Client: The target is a helicase associated domain-containing protein from Streptomycetaceae, possibly just one domain of it.

Target sequence: MQPLQAPSPTPAAGRAAKGPSKASQAFQRGLAALTQYIAREGHHRVPRSHTEQITVEGEVTPVRLGVFMSNTKQRRDKLGDPQRAALRELGIEWA

Starting nanobody sequence: QVQLVESGGGLVQAGGSLTLSCVASGRTVRFPAMGWFRQAPGKEREFVAAISRIGGSTNYADSVKGRFTISRDDAKNTVYLQMNSLKPEETAVYYCAASVFFDYTPNESYYQYWGQGTQVTVSS

The predicted pose of the binder on its target:
């Protein structure tokens, strides 16, 4: 199972071939922010108002992680298998 | 605190083999990607190999394809680099790195966590 548009095994550069929708990119940034939050905090209890700063190609990029978690949980029945697997790998049990 | 600790470096003759290990410890997060970079004296740090947790996909620098193999053991939170047919120009400090991005790249700016490095010396 792949996260939403996981890196293709074909590209030599290892960059995800995500000629992807803005929604797909937003989901991937949400996952990165969540990973970083858990690495720092040791849990995934994210306050609704929390914004997490991630670095994308050297630029600090804000992610509204609390909103991401709430919206994703609310719409969990619409998640694809790759999205569910990524969340479960991070310990998100409702996924 | 997340720590990456490399081991397995040392001195080896050209044509020889080494296995590097990197253990991720501290707060328990299973990073989407882990990989290896290396830095020879007087040169910029360069990408060697990376492995994704999801899908198990791998990526290698062209210079090591066919000779190096990256693998992982999720139960031990460890990534390995098997290096075969080593060449003197592969003498470098090898760094383990981890990325929070599921769509990682070989660009080092995508990696947020770094080990202290382990020296590999390949003699003629």
């Amino acid at each position: 199972m792949q996260p939403l548009q996981a890196p293709s095994p074909t590209p030599a550069a290892g960059r995800a071939a995500k000629g992807p929708s803005k929604a797909s990119q937003a989901f991937q940034r949400g996952l990165a922010a969540l990973t970083q939050y858990i690495a720092r905090e040791g849990h995934h209890r994210v306050p609704r108002s929390h914004t997490e700063q991630i670095t994308v190609e050297g630029e600090v990029t804000p992610v509204r992680l609390g909103v991401f978690m709430s919206n994703t949980k609310q719409r969990r029945d619409k998640l694809g298998d790759p999205q569910r697997a990524a969340l479960r790998e991070l310990g998100i049990e409702w996924a | 605190q997340v720590q990456l600790v490399e081991s397995g470096g040392g001195l080896v003759q050209a044509g020889g083999s080494l296995t590097l290990s990197c253990v991720a410890s501290g707060r328990t997060v299973r990073f989407p990607a882990m990989g290896w970079f290396r830095q020879a004296p007087g040169k910029e740090r360069e990408f060697v190999a990376a492995i994704s947790r999801i899908g198990g996909s791998t990526n290698y620098a062209d210079s090591v394809k066919g000779r190096f193999t990256i693998s992982r053991d999720d139960a031990k939170n460890t990534v390995y680099l098997q290096m075969n047919s080593l060449k003197p120009e592969e003498t470098a400090v090898y760094y383990c790195a981890a990325s929070v991005f599921f769509d990682y790249t070989p660009n080092e700016s995508y990696y947020q966590y770094w080990g202290q490095g382990t020296q590999v010396t390949v003699s003629s």

Consultant: Every structure and outcome here is a computed prediction, untested by experiment.

Client: Numbering each chain sequentially, what does Val100→Pro in the nanobody's CDR3 do?

Consultant: It ranks worse. Val100 rests against the target's Ala32, Thr35 and Gln36, along one face of a helix, and with proline the nanobody has no reliably predicted position. Proline is also small and nonpolar, but it restricts the backbone and lacks an amide hydrogen, so it may distort the loop.

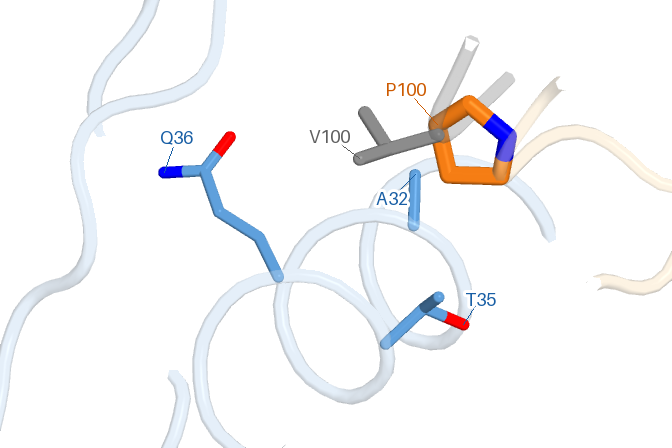
Val100→Pro beside the target's Ala32, Thr35 and Gln36, with the old side chain gray, the new one orange and target residues blue. Each close-up shows one of several predicted models, with close polar atoms joined by dashes; a bond that most other predictions lack is treated as absent in the text.

Client: What about Arg30→Gly in CDR1 with Ser109→Lys in CDR3?

Consultant: The pair ranks worse. In the parent sequence, Arg30 forms a salt bridge with the target's Glu89, while Ser109 only grazes the target's Glu57. The mutant's placement is uncertain. Glycine gives up the charge pairing, a plausible cost, but the lysine could also contribute.

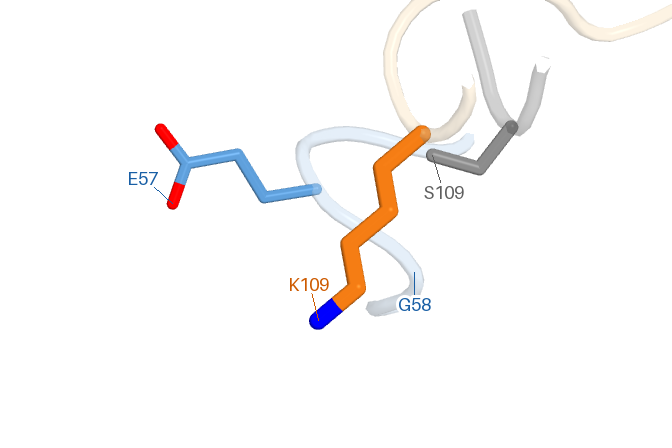
Ser109→Lys, with the target's Glu57 and Gly58.

Client: And Asn107→Lys, in CDR3?

Consultant: This mutant ranks better and becomes the parent sequence. Asn107 has no lasting contact with the target, whereas lysine just reaches the target's Glu57. The binding pose shifts, and the nanobody's Arg27 gains contact with the target's Gly42. A positive charge near glutamate may help, though so light a touch leaves the cause unsettled.

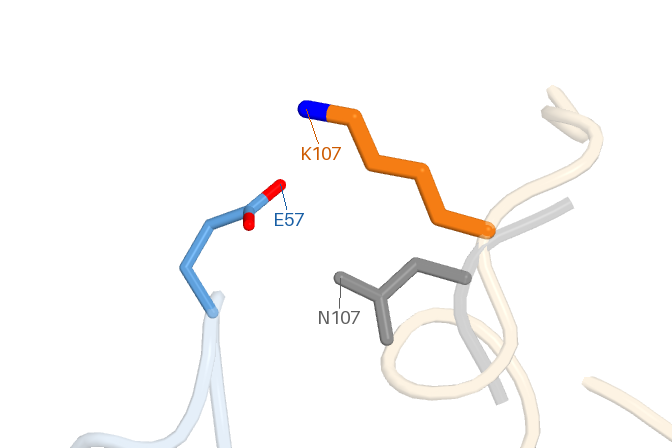
Asn107→Lys, with the target's Glu57.

Client: How does Pro32→Lys in CDR1 fare?

Consultant: It ranks far worse. Pro32 sits against the target's Thr35, and with lysine no dependable complex emerges. A long, charged side chain probably fits poorly where a compact ring meets the helix, and the loop may also miss proline's rigidity.

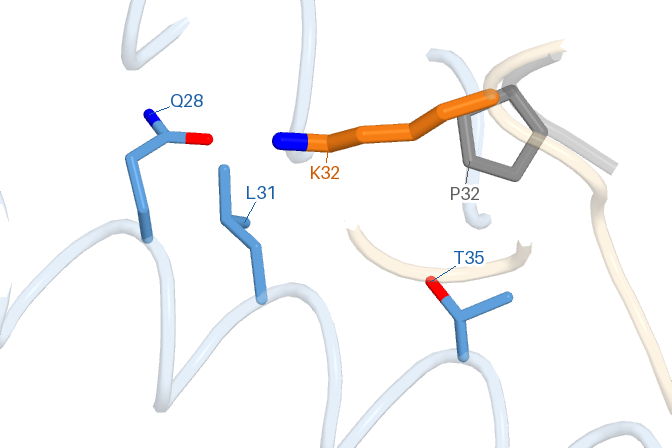
Pro32→Lys laid onto the parent's pose, with the target's Gln28, Leu31 and Thr35.

Client: Suppose CDR3 takes both Val100→Asn and Phe102→Pro.

Consultant: The result ranks far worse. Val100 covers the target's Ala32, Thr35 and Gln36, and Phe102 lies on its Leu31, Ala86 and Leu90, a hydrophobic patch spanning two helices. The mutant finds no convincing pose. Making one position polar and stripping the other of its aromatic ring likely weakens this packing, but their shares cannot be separated.

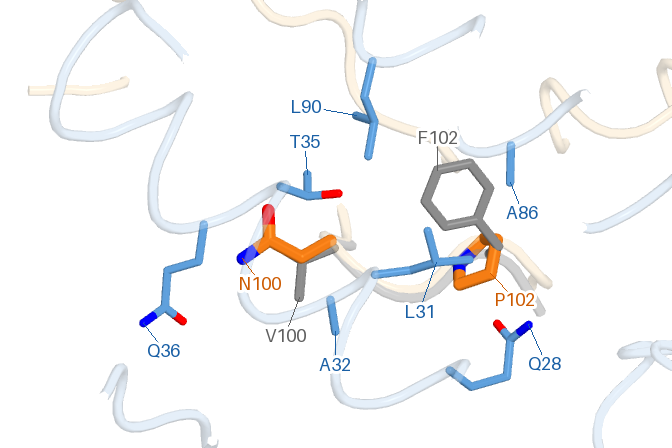
Val100→Asn and Phe102→Pro laid onto the parent's pose, with target residues including Leu31, Ala32, Thr35, Ala86 and Leu90.

Client: What happens with Arg53→Met in CDR2?

Consultant: That ranks worse. Methionine leans on the target's Glu89 just as arginine does in the parent sequence, but the nanobody's Arg27 loses a hydrogen bond to the backbone of the target's Arg40. Since the local packing survives, the missing positive charge beside Glu89 may be what matters.

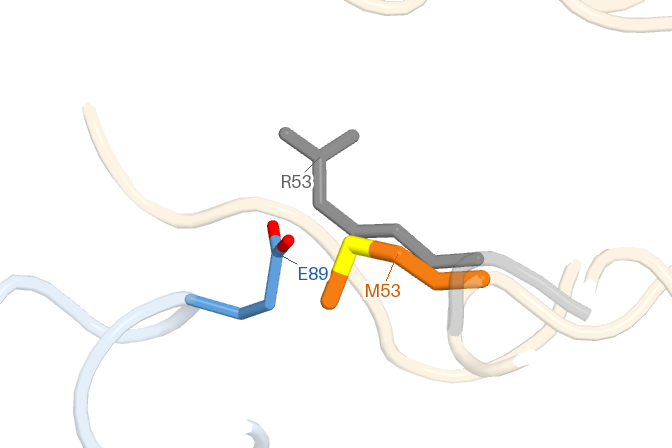
Arg53→Met, with the target's Glu89.

Client: How about Val29→Pro in CDR1 together with Lys107→Asp in CDR3?

Consultant: Together they rank far worse. Val29 nestles against the target's Ile38 and Ala39, Lys107 brushes its Glu57, and the mutant cannot be placed with confidence. Proline could bend CDR1 away from the helix, and aspartate could repel Glu57. Either or both might be responsible, and Lys107 stays.

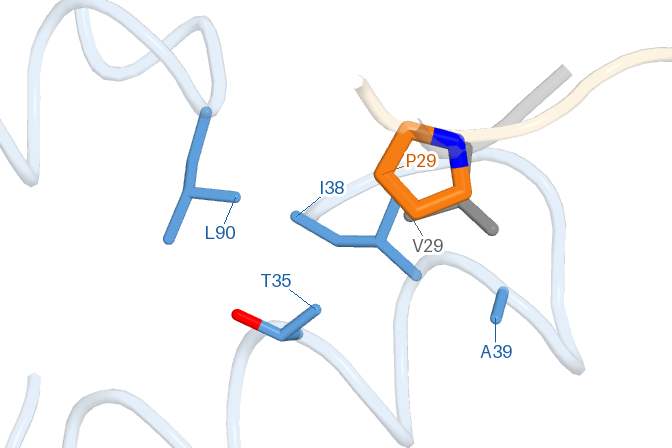
Val29→Pro, with the target's Thr35, Ile38, Ala39 and Leu90.

Client: What does Arg53→His give?

Consultant: It ranks worse than the parent sequence. Histidine keeps arginine's packing on the target's Glu89 and adds a hydrogen bond to it. Elsewhere, the nanobody's Phe101 picks up the target's Thr55, while Phe102 loses the target's Leu90. Histidine is mostly uncharged at neutral pH, so this and the methionine mutant both suggest that position 53 benefits from a long, positive side chain.

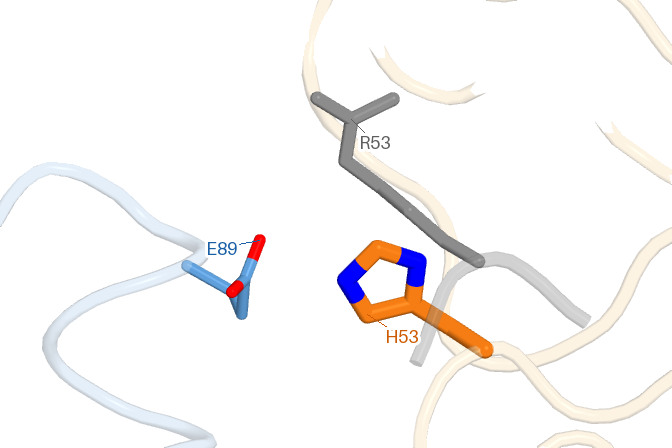
Arg53→His, with the target's Glu89.

Client: And Phe101→Asn, in CDR3?

Consultant: The mutant ranks far worse. Phe101 spans the target's Ala32, on a helix, and Val56, on a strand; with asparagine, the prediction settles on no clear arrangement. A short polar amide probably cannot cover those nonpolar surfaces as the ring does. Because this mutation comes alone, it is good evidence that Phe101 matters.

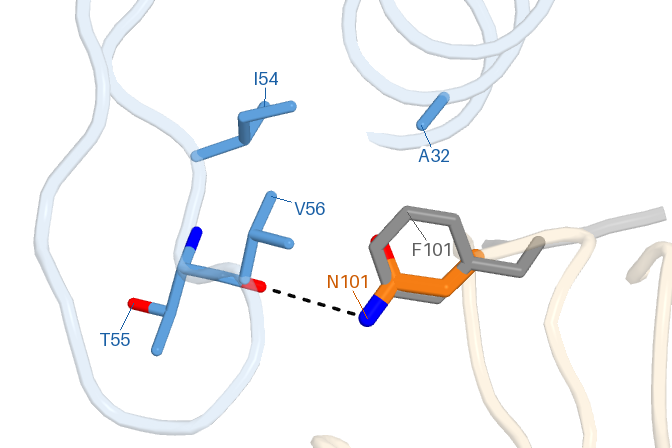
Phe101→Asn, with the target's Ala32, Ile54, Thr55 and Val56.

Client: Where does Tyr104→Trp in CDR3 land?

Consultant: It ranks far better, and Trp104 is carried into the parent sequence. Neither the tyrosine nor the tryptophan holds a consistent contact with the target at this stage, so the contacts do not explain the gain. The larger ring might support the shape of CDR3, but that is conjecture.

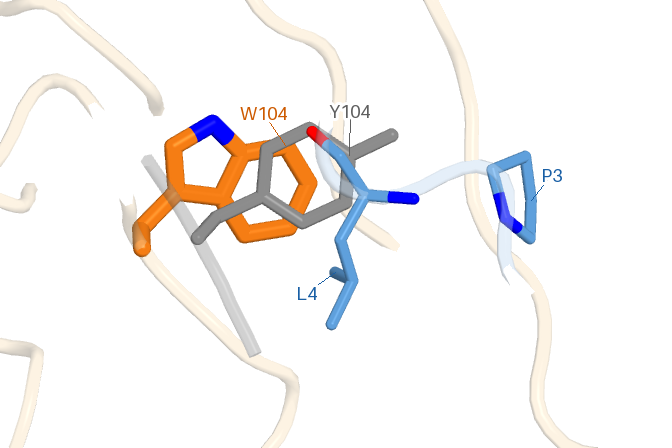
Tyr104→Trp, with the target's Pro3 and Leu4.

Client: What comes of Asn59→Ser in CDR2?

Consultant: It ranks about the same, so the parent sequence keeps Asn59. Neither residue engages the target steadily, and exchanging one small polar side chain for another appears to matter little here.

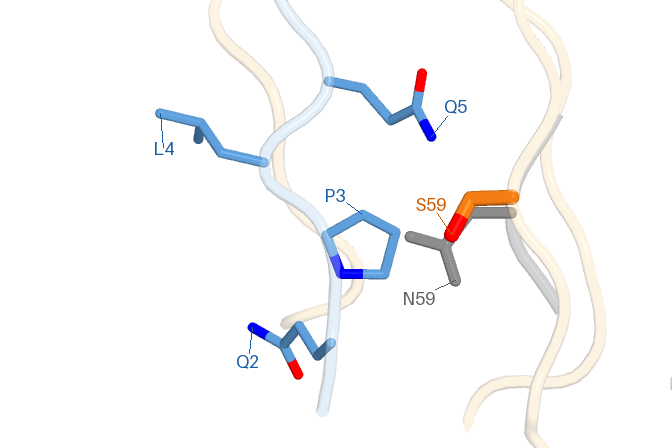
Asn59→Ser, with the target's Gln2, Pro3, Leu4 and Gln5.

Client: How do Arg30→Met and Ser109→Gly do together?

Consultant: They rank far worse. Arginine's salt bridge to the target's Glu89 dwindles to a faint touch from methionine. Gly109 makes a backbone-to-backbone hydrogen bond with the target's Glu57, which serine only skims. As the pose moves, the nanobody's Tyr110 gains the target's Val56 and its Phe31 loses the target's Ala39. The new contacts seemingly fail to offset the lost ones, though neither mutation is isolated.

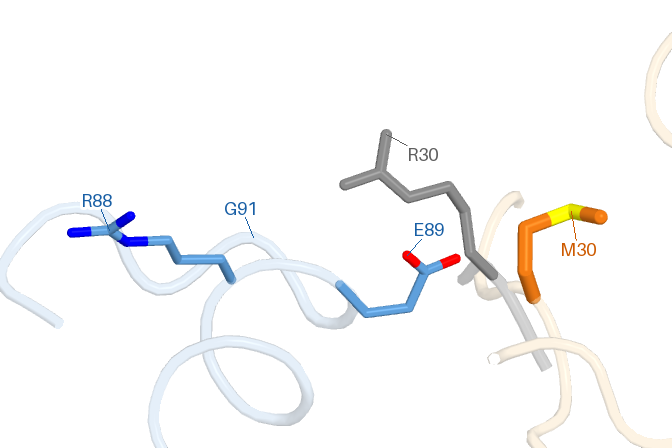
Arg30→Met, with the target's Arg88, Glu89 and Gly91.

Client: What about Thr28→Tyr in CDR1 with Phe102→Trp in CDR3?

Consultant: This mutant ranks better, and both mutations join the parent sequence. Thr28 makes no stable contact, but tyrosine lies against the target's Ile38 and Leu90 and hydrogen-bonds to the backbone of its Glu89. Trp102 retains phenylalanine's contacts with the target's Leu31, Ala86 and Leu90, reaches Glu89, and hydrogen-bonds to Thr35.

The pose adjusts, giving the nanobody's Asp103 a backbone hydrogen bond to the target's Gln28. Meanwhile, the nanobody's Val2, Arg27 and Val29 stop packing on the target's Ala39, Glu41 and Ile38, respectively. Both new residues combine a broad ring with a hydrogen-bond donor, which plausibly suits a hydrophobic patch with polar edges, but the credit belongs to the pair.

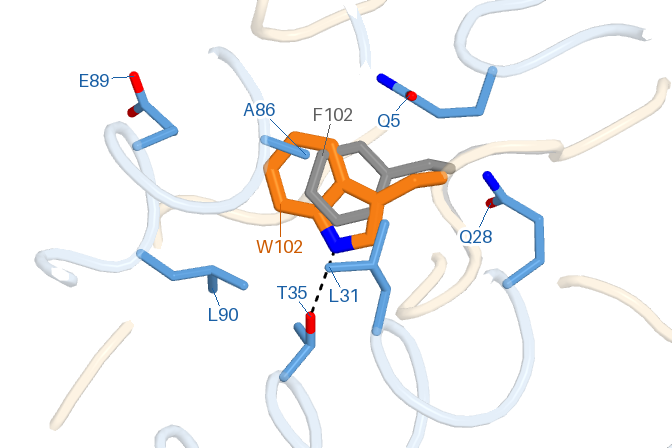
Phe102→Trp, with target residues including Leu31, Thr35, Ala86, Glu89 and Leu90.

Client: And Gln112→Ser, in CDR3?

Consultant: The ranking is essentially unchanged, and Gln112 stays. Glutamine only just meets the target's Thr55; the shorter serine lets that contact go, and the pose shifts. Such a marginal touch apparently contributes little.

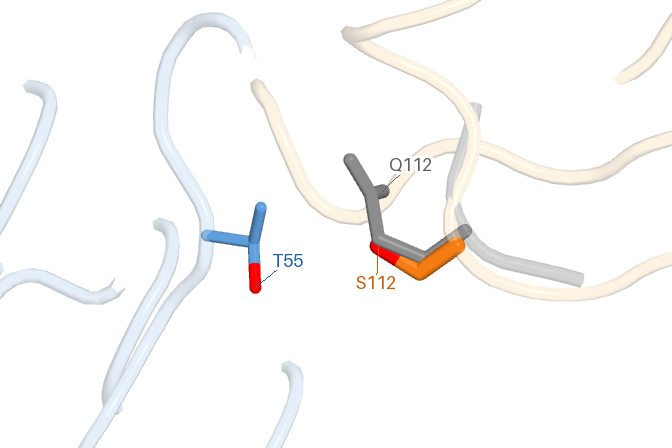
Gln112→Ser, with the target's Thr55.

Client: What is the effect of Trp102→Lys?

Consultant: It ranks far worse. Tryptophan covers the target's Leu31, Ala86, Glu89 and Leu90 and hydrogen-bonds to Thr35, while the lysine mutant has no trustworthy pose. Lysine could in principle pair with Glu89, but a thin, charged chain is likely a poor substitute for a flat ring on the leucines. Nearby acidity does not make every position a good place for a positive charge.

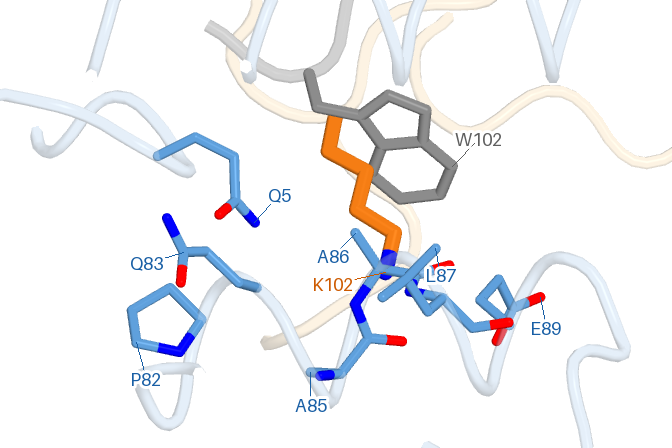
Trp102→Lys laid onto the parent's pose, with target residues including Ala85, Ala86, Leu87 and Glu89.

Client: Suppose Ile54→Tyr in CDR2 accompanies Trp102→Ile.

Consultant: That combination ranks far worse. The nanobody's Ile54 rests on the target's Ala85, and Trp102 occupies the patch around the target's Leu31 and Leu90. With both replaced, the complex is poorly defined. Isoleucine is hydrophobic but lacks tryptophan's breadth and hydrogen-bond donor, and tyrosine may crowd the helix at Ala85. Either could account for the drop.

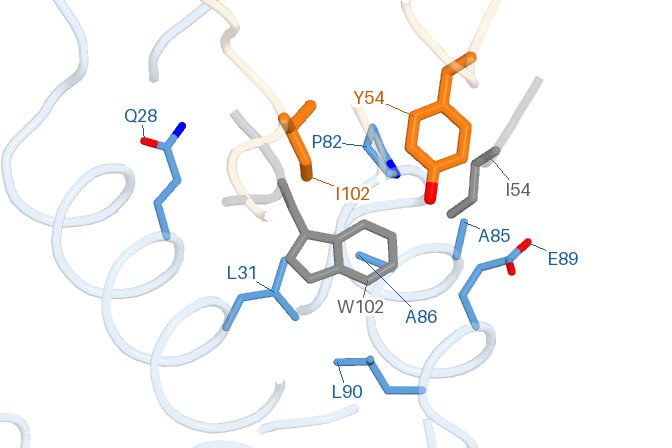
Trp102→Ile and Ile54→Tyr, with target residues including Leu31, Ala85, Ala86, Glu89 and Leu90.

Client: What do Tyr28→Asn and Arg30→Asn do in CDR1?

Consultant: The mutant ranks far worse. Tyr28's packing on the target's Ile38 and Leu90 and its hydrogen bond to the Glu89 backbone give way to a glancing contact with Ile38. Asn30 touches Glu89 and hydrogen-bonds to its backbone, but arginine's salt bridge is gone. In the altered pose, the nanobody's Ile54 gains the target's Ala86, and Asp103 loses its hydrogen bond to the target's Gln28. Small neutral amides seem unable to replace the ring and the charge together.

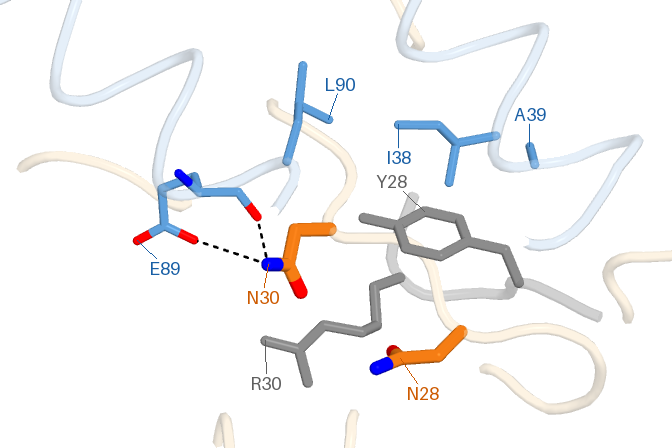
Tyr28→Asn and Arg30→Asn, with the target's Ile38, Ala39, Glu89 and Leu90.

Client: Which design is best overall?

Consultant: The one carrying Thr28→Tyr, Phe102→Trp, Tyr104→Trp and Asn107→Lys. It ranks far better than the starting nanobody, and its interface is predicted with confidence. In this complex, Trp104 also contacts the target's Met1.

Final sequence: QVQLVESGGGLVQAGGSLTLSCVASGRYVRFPAMGWFRQAPGKEREFVAAISRIGGSTNYADSVKGRFTISRDDAKNTVYLQMNSLKPEETAVYYCAASVFWDWTPKESYYQYWGQGTQVTVSS

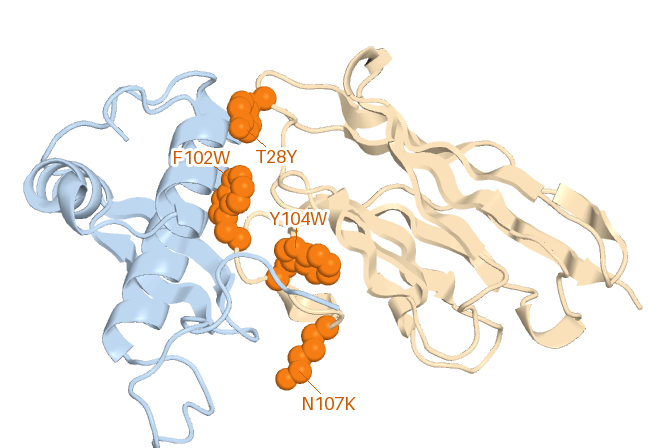
The whole final complex, with the target pale blue, the nanobody pale orange and side chains that differ from the start as orange spheres.

Client: So what does this target want from a binder?

Consultant: The predictions favor nonpolar and aromatic side chains across its helices. In CDR3, that means compact Val100 on the target's Ala32, Thr35 and Gln36, Phe101 between its Ala32 and Val56, and a large ring at 102 over its Leu31, Ala86 and Leu90. Trp102 does best in partnership with the nanobody's Tyr28, which covers the target's Ile38 and Leu90.

They also favor arginines at nanobody positions 30 and 53, both salt-bridged to the target's Glu89 in the final design, although Arg30 is only ever replaced alongside another mutation. Trp104 and Lys107 help for less clear reasons, while positions 59 and 112 tolerate serine.

The mutations to avoid are proline at 100, lysine at 32 or 102, asparagine at 101, and those that remove the positive charges beside the target's Glu89. In these predictions, an added hydrogen bond does not rescue a mutant that gives up such a charge or the packing around it.